# Mutating a minibinder against an alphaproteobacterial cupin

The target was a cupin from Alphaproteobacteria, possibly a single domain of it: MPLSIAEINPEVLVSLGEVTLVDDPFVQFLKARGEHTVNRRIRLCAHPGADDPLHEMMIVLFGSSYIPPHAHRGKSESFHMIEGAADVILFTADGTPEQALHLSEIRGGGHFYYRLGSDRFHTIIPRTSCVVFHETTNGPFRRQDTINAPWAPEQQAAEAEVLDYMNRLRQFAVRYHER

The starting minibinder had 77 residues: PETKIIILDDDFPDSIKELKAAIKALKRWIAYLEDDDSDDSYYGYGDDNEEAAKKLKKVLKAAKKRLKKQKKKARRR

Folding the sequences together gives this model.
């Protein structure tokens, strides 16, 4: 069965079919494209529109991929890890790292499933050079439902600033897991 | 063994059912991109939603043309 997709932009592909099936060759296709995007990330949205009540995405991140900390008003999210490892960092409202959740592919030493059911600020920090996961969250998607953390570097911040920030979060995660 | 990947530009499915599904999804994504509430940061890119909507409208037009062609074929059997 072929996979019918459209490109919204280089980082966002959307599935157009009634049935969406993803296999390893398609994951490799996503990796090859995502490696060359501006933000070194890519996703396939399996939901048929942003207005759908259920959003499901196959996401690829790389070691340098920066996801600015954010929160979702009145929504939950879950991840199923397919490949690699990462930490989800949970923050206090004022930007202090509070928890680090070690996620990994099944049998990779971390948790392969994660769900956050609250409006906490959070981000994901890759541990490996490539991370592949499925994300499920509530729709519809509306701009006002996502709150970017004002205390964190923006997506387009200087590379050195972003790198320094990500490294500080990695150090927090290391200390957190040593406890 | 490989998944056939169709990026809807000029390579459309031949099934009327699949074309109708694709057209419906394209319309929903276009409506989102044209809505003032859509989130540019969701895409993480320098392009605005207007440009993305224009690209999808071209794909939608082509998909509708293909659907009409496939409906004509179905009537001739």
């Amino acid at each position: 069965m072929p996979l019918s997709i459209a490109e919204i932009n280089p980082e966002v592909l959307v599935s157009l079919g009634e049935v969406t099936l993803v296999d390893d060759p398609f994951v490799q296709f996503l990796k090859a494209r995502g490696e060359h995007t501006v933000n070194r990330r890519i996703r396939l949205c399996a939901h048929p529109g942003a207005d759908d009540p259920l959003h499901e995405m196959m996401i690829v991140l790389f070691g340098s991929s920066y996801i600015p900390p954010h929160a979702h008003r009145g929504k939950s999210e879950s991840f199923h890890m397919i490949e690699g490892a990462a930490d989800v960092i949970l923050f206090t409202a004022d930007g202090t790292p509070e928890q680090a959740l070690h996620l990994s592919e099944i049998r990779g030493g971390g948790h392969f499933y994660y769900r956050l059911g609250s409006d906490r600020f959070h981000t994901i920090i890759p541990r490996t050079s490539c991370v592949v996961f499925h994300e499920t969250t509530n729709g519809p998607f509306r701009r006002q439902d996502t709150i970017n953390a004002p205390w964190a570097p923006e997506q387009q911040a200087a590379e050195a600033e972003v790198l320094d920030y990500m490294n500080r979060l990695r150090q927090f995660a290391v200390r957190y897991h040593e406890r | 063994p490989e998944t056939k990947i169709i990026i809807l530009d000029d390579d459309f499915p031949d099934s009327i059912k699949e074309l109708k599904a694709a057209i419906k999804a394209l319309k929903r994504w276009i409506a989102y991109l044209e809505d003032d509430d859509s989130d540019d940061s969701y895409y993480g890119y320098g392009d605005d939603n207007e440009e993305a909507a224009k690209k999808l409208k071209k794909v939608l037009k082509a998909a509708k043309k293909r659907l009409k062609k496939q409906k004509k074929k179905a009537r001739r059997r």

The site ran from the target's N-terminal strand across hydrophobic Ile8, Val14 and Leu16 to the His47–Asp52 loop, Phe141 and Arg143. The binder paired its own strand with the target's and laid its first helix and the following loop over the rest.

All structures and binding outcomes here were computed, not measured. Each mutant carried two binder substitutions and was built on the incumbent, the best design so far. Its substitutions were carried forward only if it displaced that design.

## 1. Trp29→Ser/Ser41→Glu

Trp29, in the first helix, lay against target Ile8, Val14, Cys45 and His47–Ala50 and hydrogen-bonded to the Pro48 backbone. Loop residue Ser41 grazed target Arg41. Predicted affinity worsened sharply. Ser29 only brushed the site, and Glu41 found no steady partner. Emptying a hydrophobic hollow probably hurt, though the glutamate may have contributed.

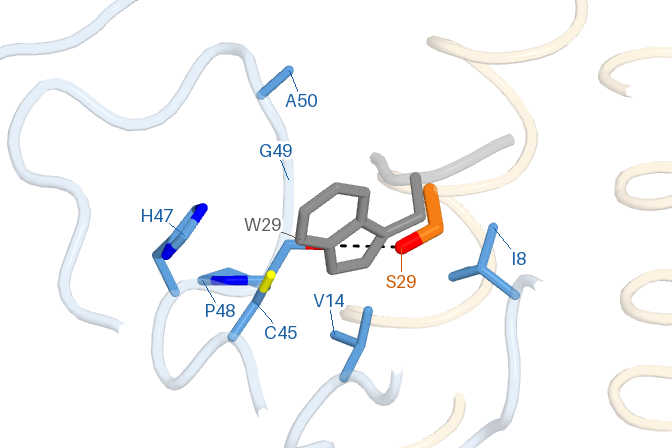
Trp29→Ser near target Ile8, Val14, Cys45 and His47–Ala50, with the old side chain gray, the new one orange and target residues blue. The close-ups each come from a single predicted structure, whose polar contacts are dashed; the text counts only contacts that most of the models share.

## 2. Lys17→Tyr/Ala22→Val

In the same helix, Lys17 formed a salt bridge with target Glu18, and Ala22 touched target Leu16. The mutant was predicted to hold on about as firmly. Tyr17 packed against and hydrogen-bonded to Glu18, perhaps compensating for the bridge, while Val22 kept the Leu16 contact.

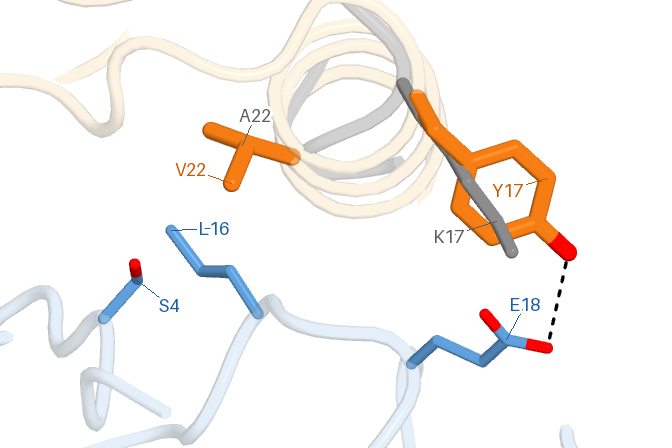
Lys17→Tyr/Ala22→Val with target Ser4, Leu16 and Glu18.

## 3. Ala52→Ser/Gln70→Arg

In the second helix, Ala52 rested on target Ile8, whereas Gln70 had no steady partner. The calculation suggested essentially unchanged binding. Ser52 traded packing for a hydrogen bond to Ile8's backbone, apparently an even exchange, and Arg70 stayed unengaged.

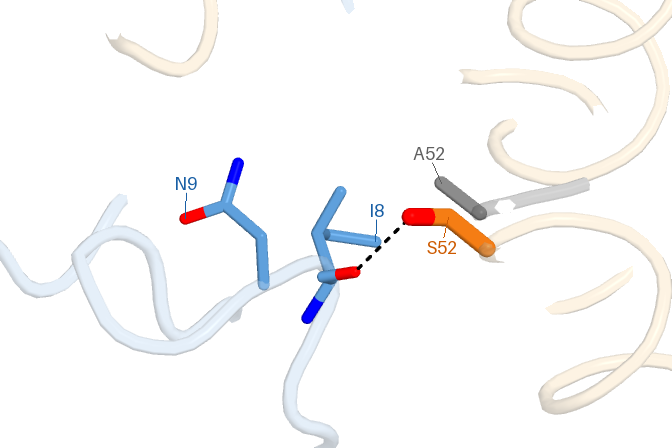
Ala52→Ser beside target Ile8 and Asn9.

## 4. Leu26→Ile/Tyr45→Ile

Helical Leu26 met target Leu16, and loop residue Tyr45 covered target Asn9–Glu11 and Val38. Predicted affinity was maintained. Ile26 preserved the hydrophobic contact, while Ile45 reached only Asn9 and Glu11, suggesting that the ring's wider coverage mattered little.

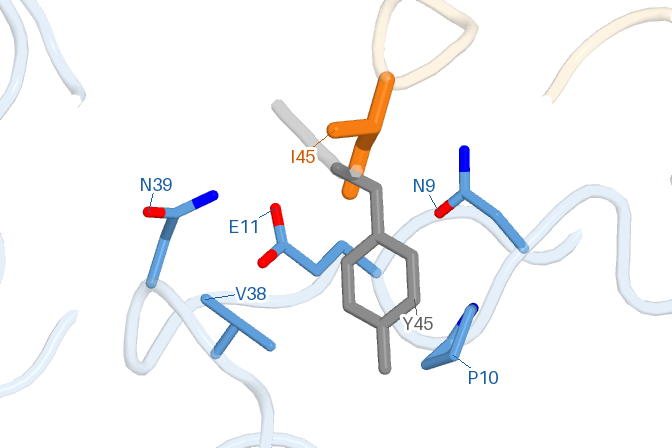
Tyr45→Ile near target Asn9–Glu11, Val38 and Asn39.

## 5. Ile5→Asn/Asp39→Phe

The binder's strand residue Ile5 nestled against target Ile5, Phe26 and Phe29. Its loop residue Asp39 touched target Phe141 and formed a salt bridge with Arg143. The modelled grip was about as firm. Asn5 nearly lost contact and the strand pairing frayed, but binder Ile6 now reached target Ile5 and Phe29, and Phe39 lay against Phe141 and Arg143. That packing may have offset the losses.

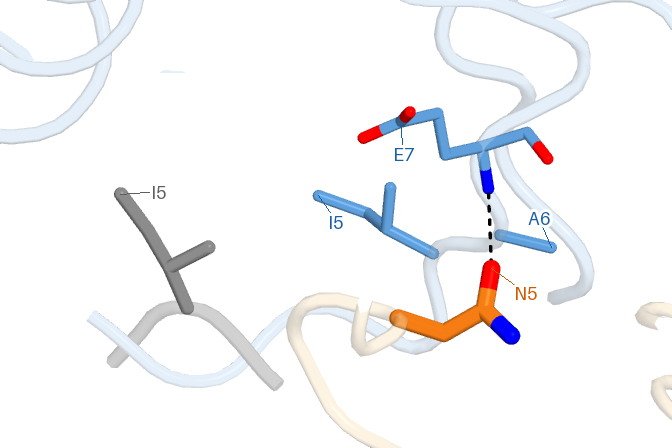
Ile5→Asn near target Ile5, Ala6 and Glu7, with the old binder laid onto the new pose.

## 6. Tyr42→Phe/Tyr45→Met

Loop residue Tyr42 contacted target Arg43, Met57 and Phe141, while Tyr45 covered target Asn9–Glu11 and Val38. Computed binding was essentially unchanged. Phe42 retained only Phe141, and Met45 merely skimmed the surface, so neither hydroxyl seemed necessary.

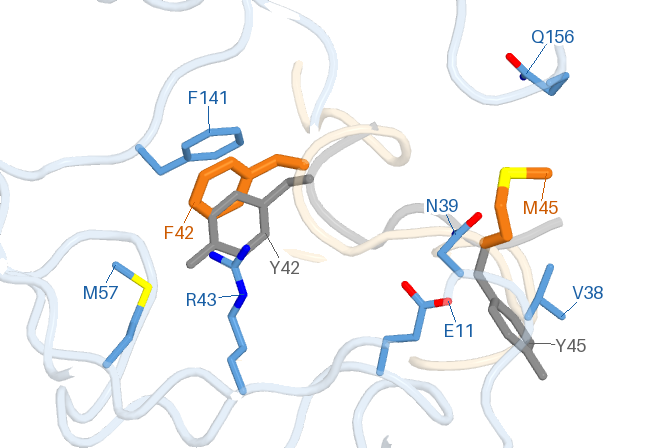
Tyr42→Phe/Tyr45→Met with target Glu11, Val38, Arg43, Met57 and Phe141.

## 7. Trp29→Ile/Tyr42→Ile

Trp29 filled the hollow by target Val14 and Pro48, and Tyr42 lay against target Arg43, Met57 and Phe141. Predicted affinity held steady. Ile29 packed against Val14 alone, while Ile42 made a backbone hydrogen bond to Arg43 and touched target His70. New contacts elsewhere may have helped, but the contacts did not readily explain why losing both rings cost so little.

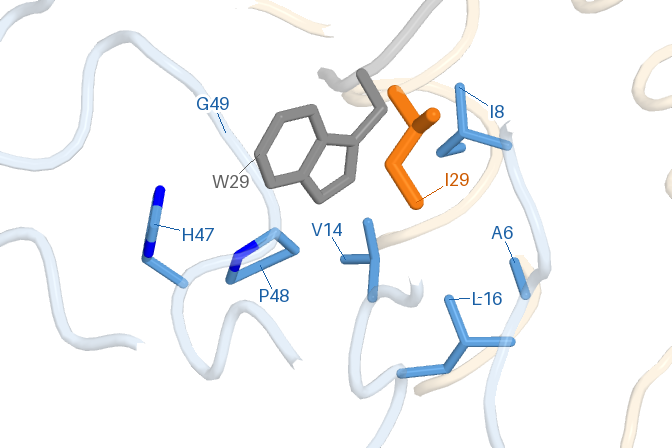
Trp29→Ile near target Ile8, Val14, Leu16 and His47–Gly49.

## 8. Leu26→Lys/Tyr32→Phe

Leu26 touched target Leu16, and Tyr32, further along the helix, met target Ala50 and Phe141. The mutant was predicted to hold the target far less firmly. Both replacements kept those partners, although binder Leu8 lost its backbone hydrogen bond to target Ile5. The contacts hardly explained so large a drop, but a charge beside hydrophobic Leu16 was a plausible cause.

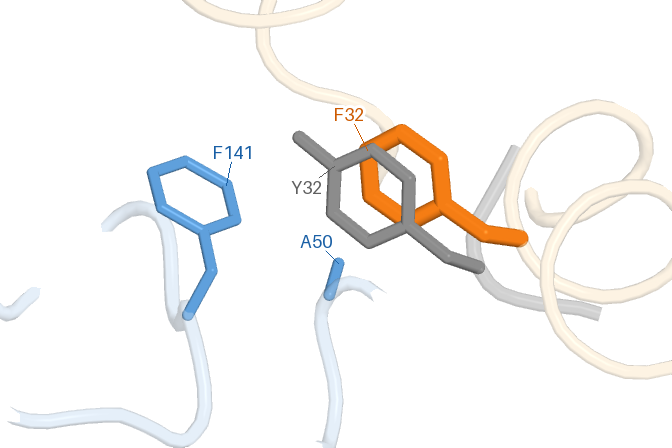
Tyr32→Phe with target Ala50 and Phe141.

## 9. Pro1→Gln/Leu8→Ala

Pro1 grazed target Asp23. Leu8, just past the binder's strand, touched target Leu16 and shared a backbone hydrogen bond with target Ile5. The calculation indicated much the same binding. Gln1 had no steady partner, and Ala8 lost the packing but kept the hydrogen bond, perhaps the more useful interaction.

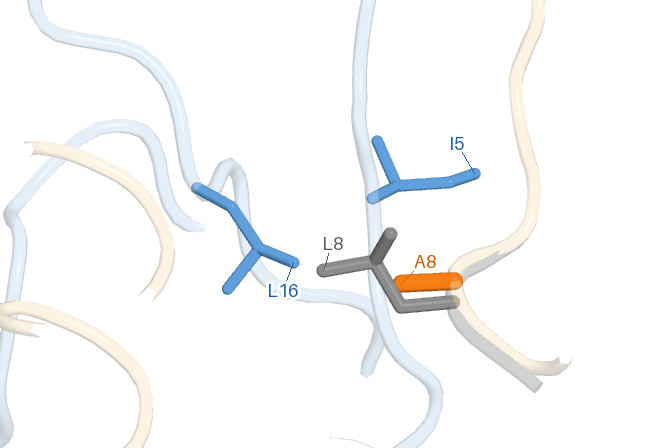
Leu8→Ala with target Ile5 and Leu16.

## 10. Leu26→Lys/Arg28→Ser

Leu26 rested on target Leu16. Helical Arg28 lay along target Pro48 and Gly49, forming salt bridges with Asp51 and Asp52. Predicted affinity fell steeply. Lys26 only brushed target Ala6, Ser28 managed a hydrogen bond to Asp51, and binder Ala25 and Trp29 both lost packing. A second large drop with Lys26 strengthened the case against it, although the missing salt bridges could also have counted.

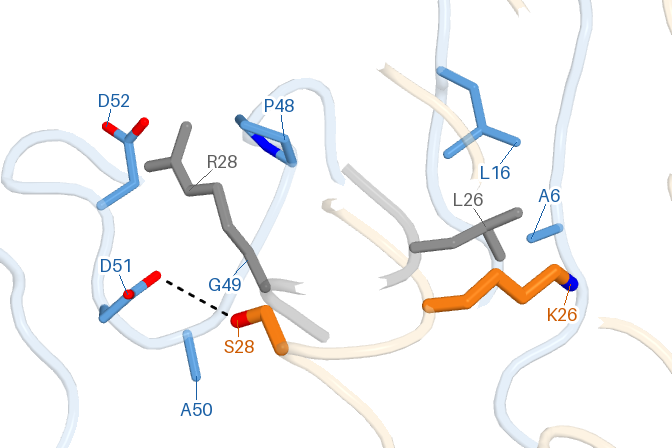
Leu26→Lys/Arg28→Ser with target Ala6, Leu16 and Pro48–Asp52.

## 11. Tyr32→Trp/Tyr45→Gly

Tyr32 contacted target Ala50 and Phe141, and Tyr45 spanned target Asn9–Glu11 and Val38. The binder was expected to hold on just as firmly. Trp32 kept both partners, and Gly45 made a backbone hydrogen bond to Glu11. Position 32 apparently had room for a larger ring, while 45 could do without a side chain.

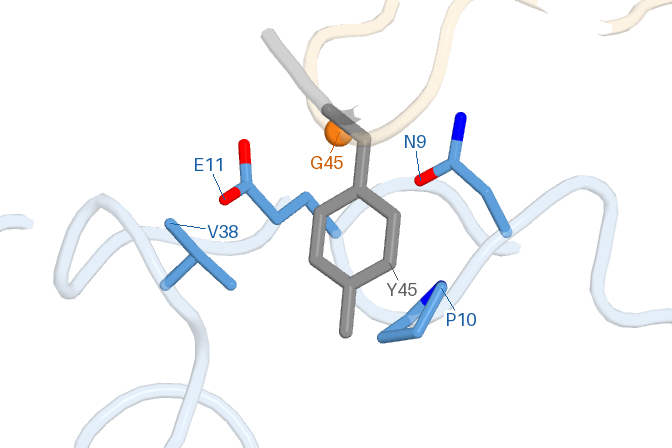
Tyr45→Gly near target Asn9–Glu11 and Val38.

## 12. Trp29→Tyr/Ala52→Met

Trp29 stretched from target Ile8 to the Pro48 loop, and Ala52 also touched Ile8. Modelling suggested poorer binding. Tyr29 hydrogen-bonded to the target's His47 backbone and reached Leu16, but lost Ile8, Cys45 and Ala50. Met52 stayed on Ile8. Since Ile29 had been tolerated with less contact, lost packing alone seemed insufficient, and the hydroxyl or methionine's bulk may have fitted badly.

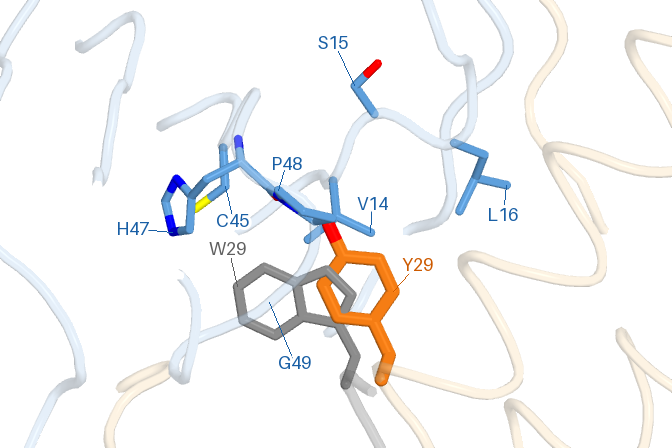
Trp29→Tyr among target Val14, Leu16, Cys45 and His47–Gly49.

## 13. Ile6→Arg/Tyr43→Lys

Strand residue Ile6 touched target Pro2 and paired with the backbone of target Leu3 and Ile5. Loop residue Tyr43 grazed target Ile8, Asn9 and Val12. Predicted affinity improved, and this mutant became the incumbent. Arg6 preserved the strand contacts, Lys43 made a backbone hydrogen bond to target Arg43, and binder Ala22 gained one to target Leu16. Better backbone seating might have explained the gain, but neither substitution was tested alone.

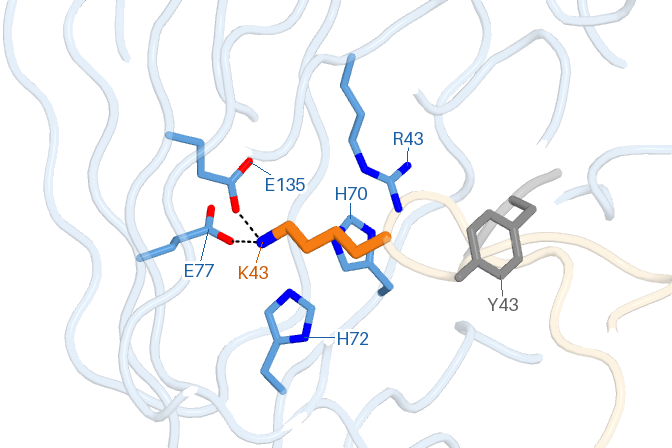
Tyr43→Lys near target Arg43, His70, His72, Glu77 and Glu135, with the old binder laid onto the new pose.

## 14. Arg28→Leu/Tyr45→Gln

Arg28 still bridged to target Asp51 and Asp52, while Tyr45 now only grazed target Asn9. The modelled hold was weaker than the incumbent's. Leu28 retained packing against target Pro48, and Gln45 had no steady partner. Given the earlier tolerance at 45, the lost salt bridges were the likelier cause.

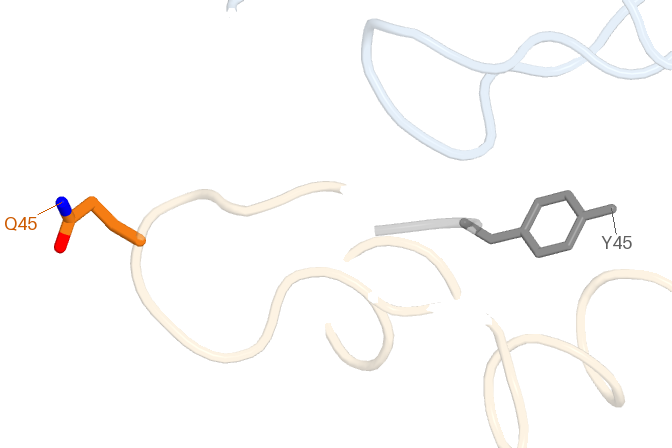
Tyr45→Gln, with the old binder laid onto the new pose and no target residue close enough to draw.

## 15. Ala22→Lys/Ser41→Thr

Ala22 met target Leu16 through packing and a backbone hydrogen bond, and Ser41 skimmed target Arg41 and Asn148. The calculation pointed to poorer binding. Lys22 reached target Ser4 as well as Leu16, Thr41 lost contact, and the pose shifted, unpairing binder Lys4 from target Leu3. Where valine had fitted, a long charged chain may have crowded the strands, though Thr41 could not be excluded.

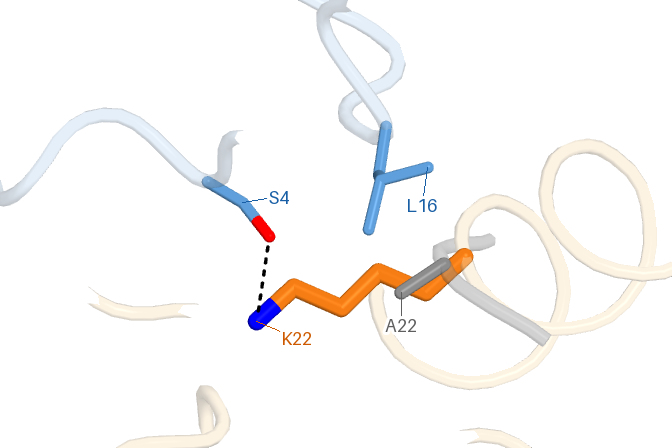
Ala22→Lys with target Ser4 and Leu16.

## 16. Glu2→Pro/Asp36→Asn

Neither Glu2 nor Asp36, both in loops, had a steady target contact. The mutant was predicted to grip more firmly and became the incumbent. Pro2 settled against target Pro25, and binder Asp40 gained a backbone hydrogen bond to target Arg143, while Asn36 remained unengaged. The proline packing, a reshaped loop or the removal of two negative charges could each have helped.

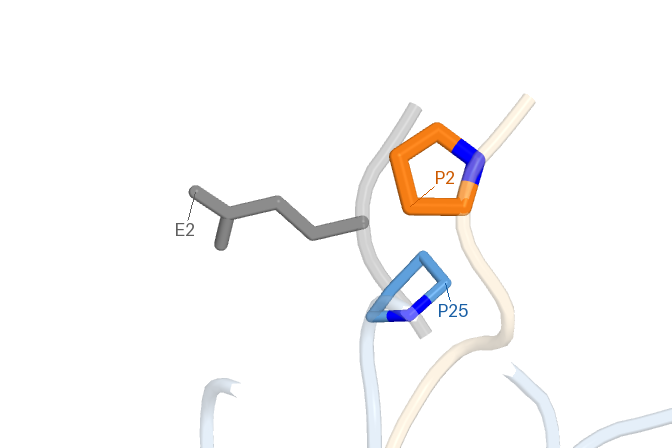
Glu2→Pro with target Pro25.

## 17. Tyr45→Pro/Ala52→Ser

Tyr45 now touched target Val38 and made a backbone hydrogen bond to Glu11, while Ala52 rested on target Ile8. Predicted affinity worsened. Pro45 kept Val38 but lost the hydrogen bond, and Ser52 both touched and hydrogen-bonded to Ile8. Ser52 had been tolerated before, so suspicion fell on proline, which lacks a backbone NH and restricts the loop.

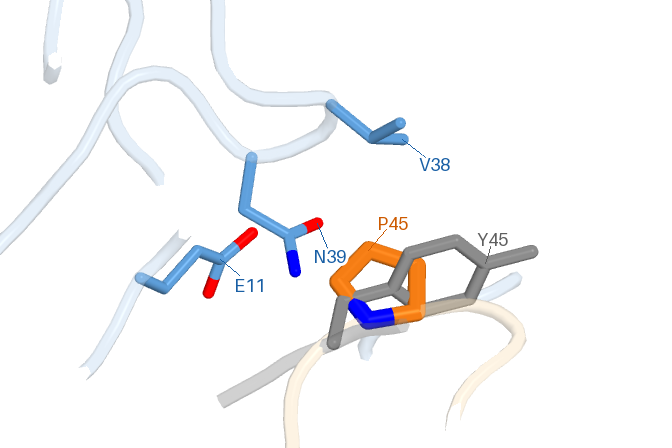
Tyr45→Pro near target Glu11, Val38 and Asn39.

## What this target wants from a binder

The best design was mutant 16, carrying Glu2→Pro/Ile6→Arg/Asp36→Asn/Tyr43→Lys. It was predicted to bind far better than the start, with a confidently modelled interface.

Its sequence was: PPTKIRILDDDFPDSIKELKAAIKALKRWIAYLEDNDSDDSYKGYGDDNEEAAKKLKKVLKAAKKRLKKQKKKARRR

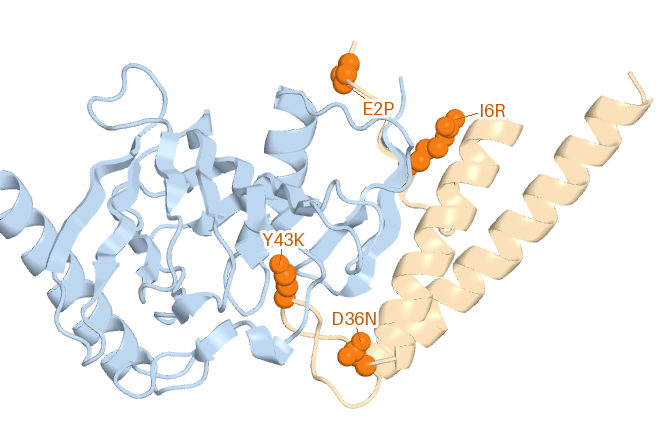
The final complex, with the target pale blue, the binder pale orange and side chains that differ from the start as orange spheres.

The predictions favored backbone pairing of binder positions 4, 6 and 8 with target Leu3 and Ile5. Along the first helix, they favored a small nonpolar residue at 22 and an aliphatic one at 26 against target Leu16, and arginine at 28 for target Asp51 and Asp52. Tryptophan at 29 covered the hollow by target Val14 and Pro48 most fully, although isoleucine was tolerated alongside Ile42. Position 32 suited tyrosine or tryptophan against target Phe141, and 52 a small residue against target Ile8.

The predicted gains came in pairs, Arg6 with Lys43 and Pro2 with Asn36, at the N-terminus and in the long loop. Positions 42 and 45 accepted varied side chains. Because substitutions always came two at a time, the cautions remained inferences: the predictions favored avoiding lysine at 22 and especially 26, loss of Arg28, serine or tyrosine at 29, proline at 45, and possibly methionine at 52 or replacement of Ser41.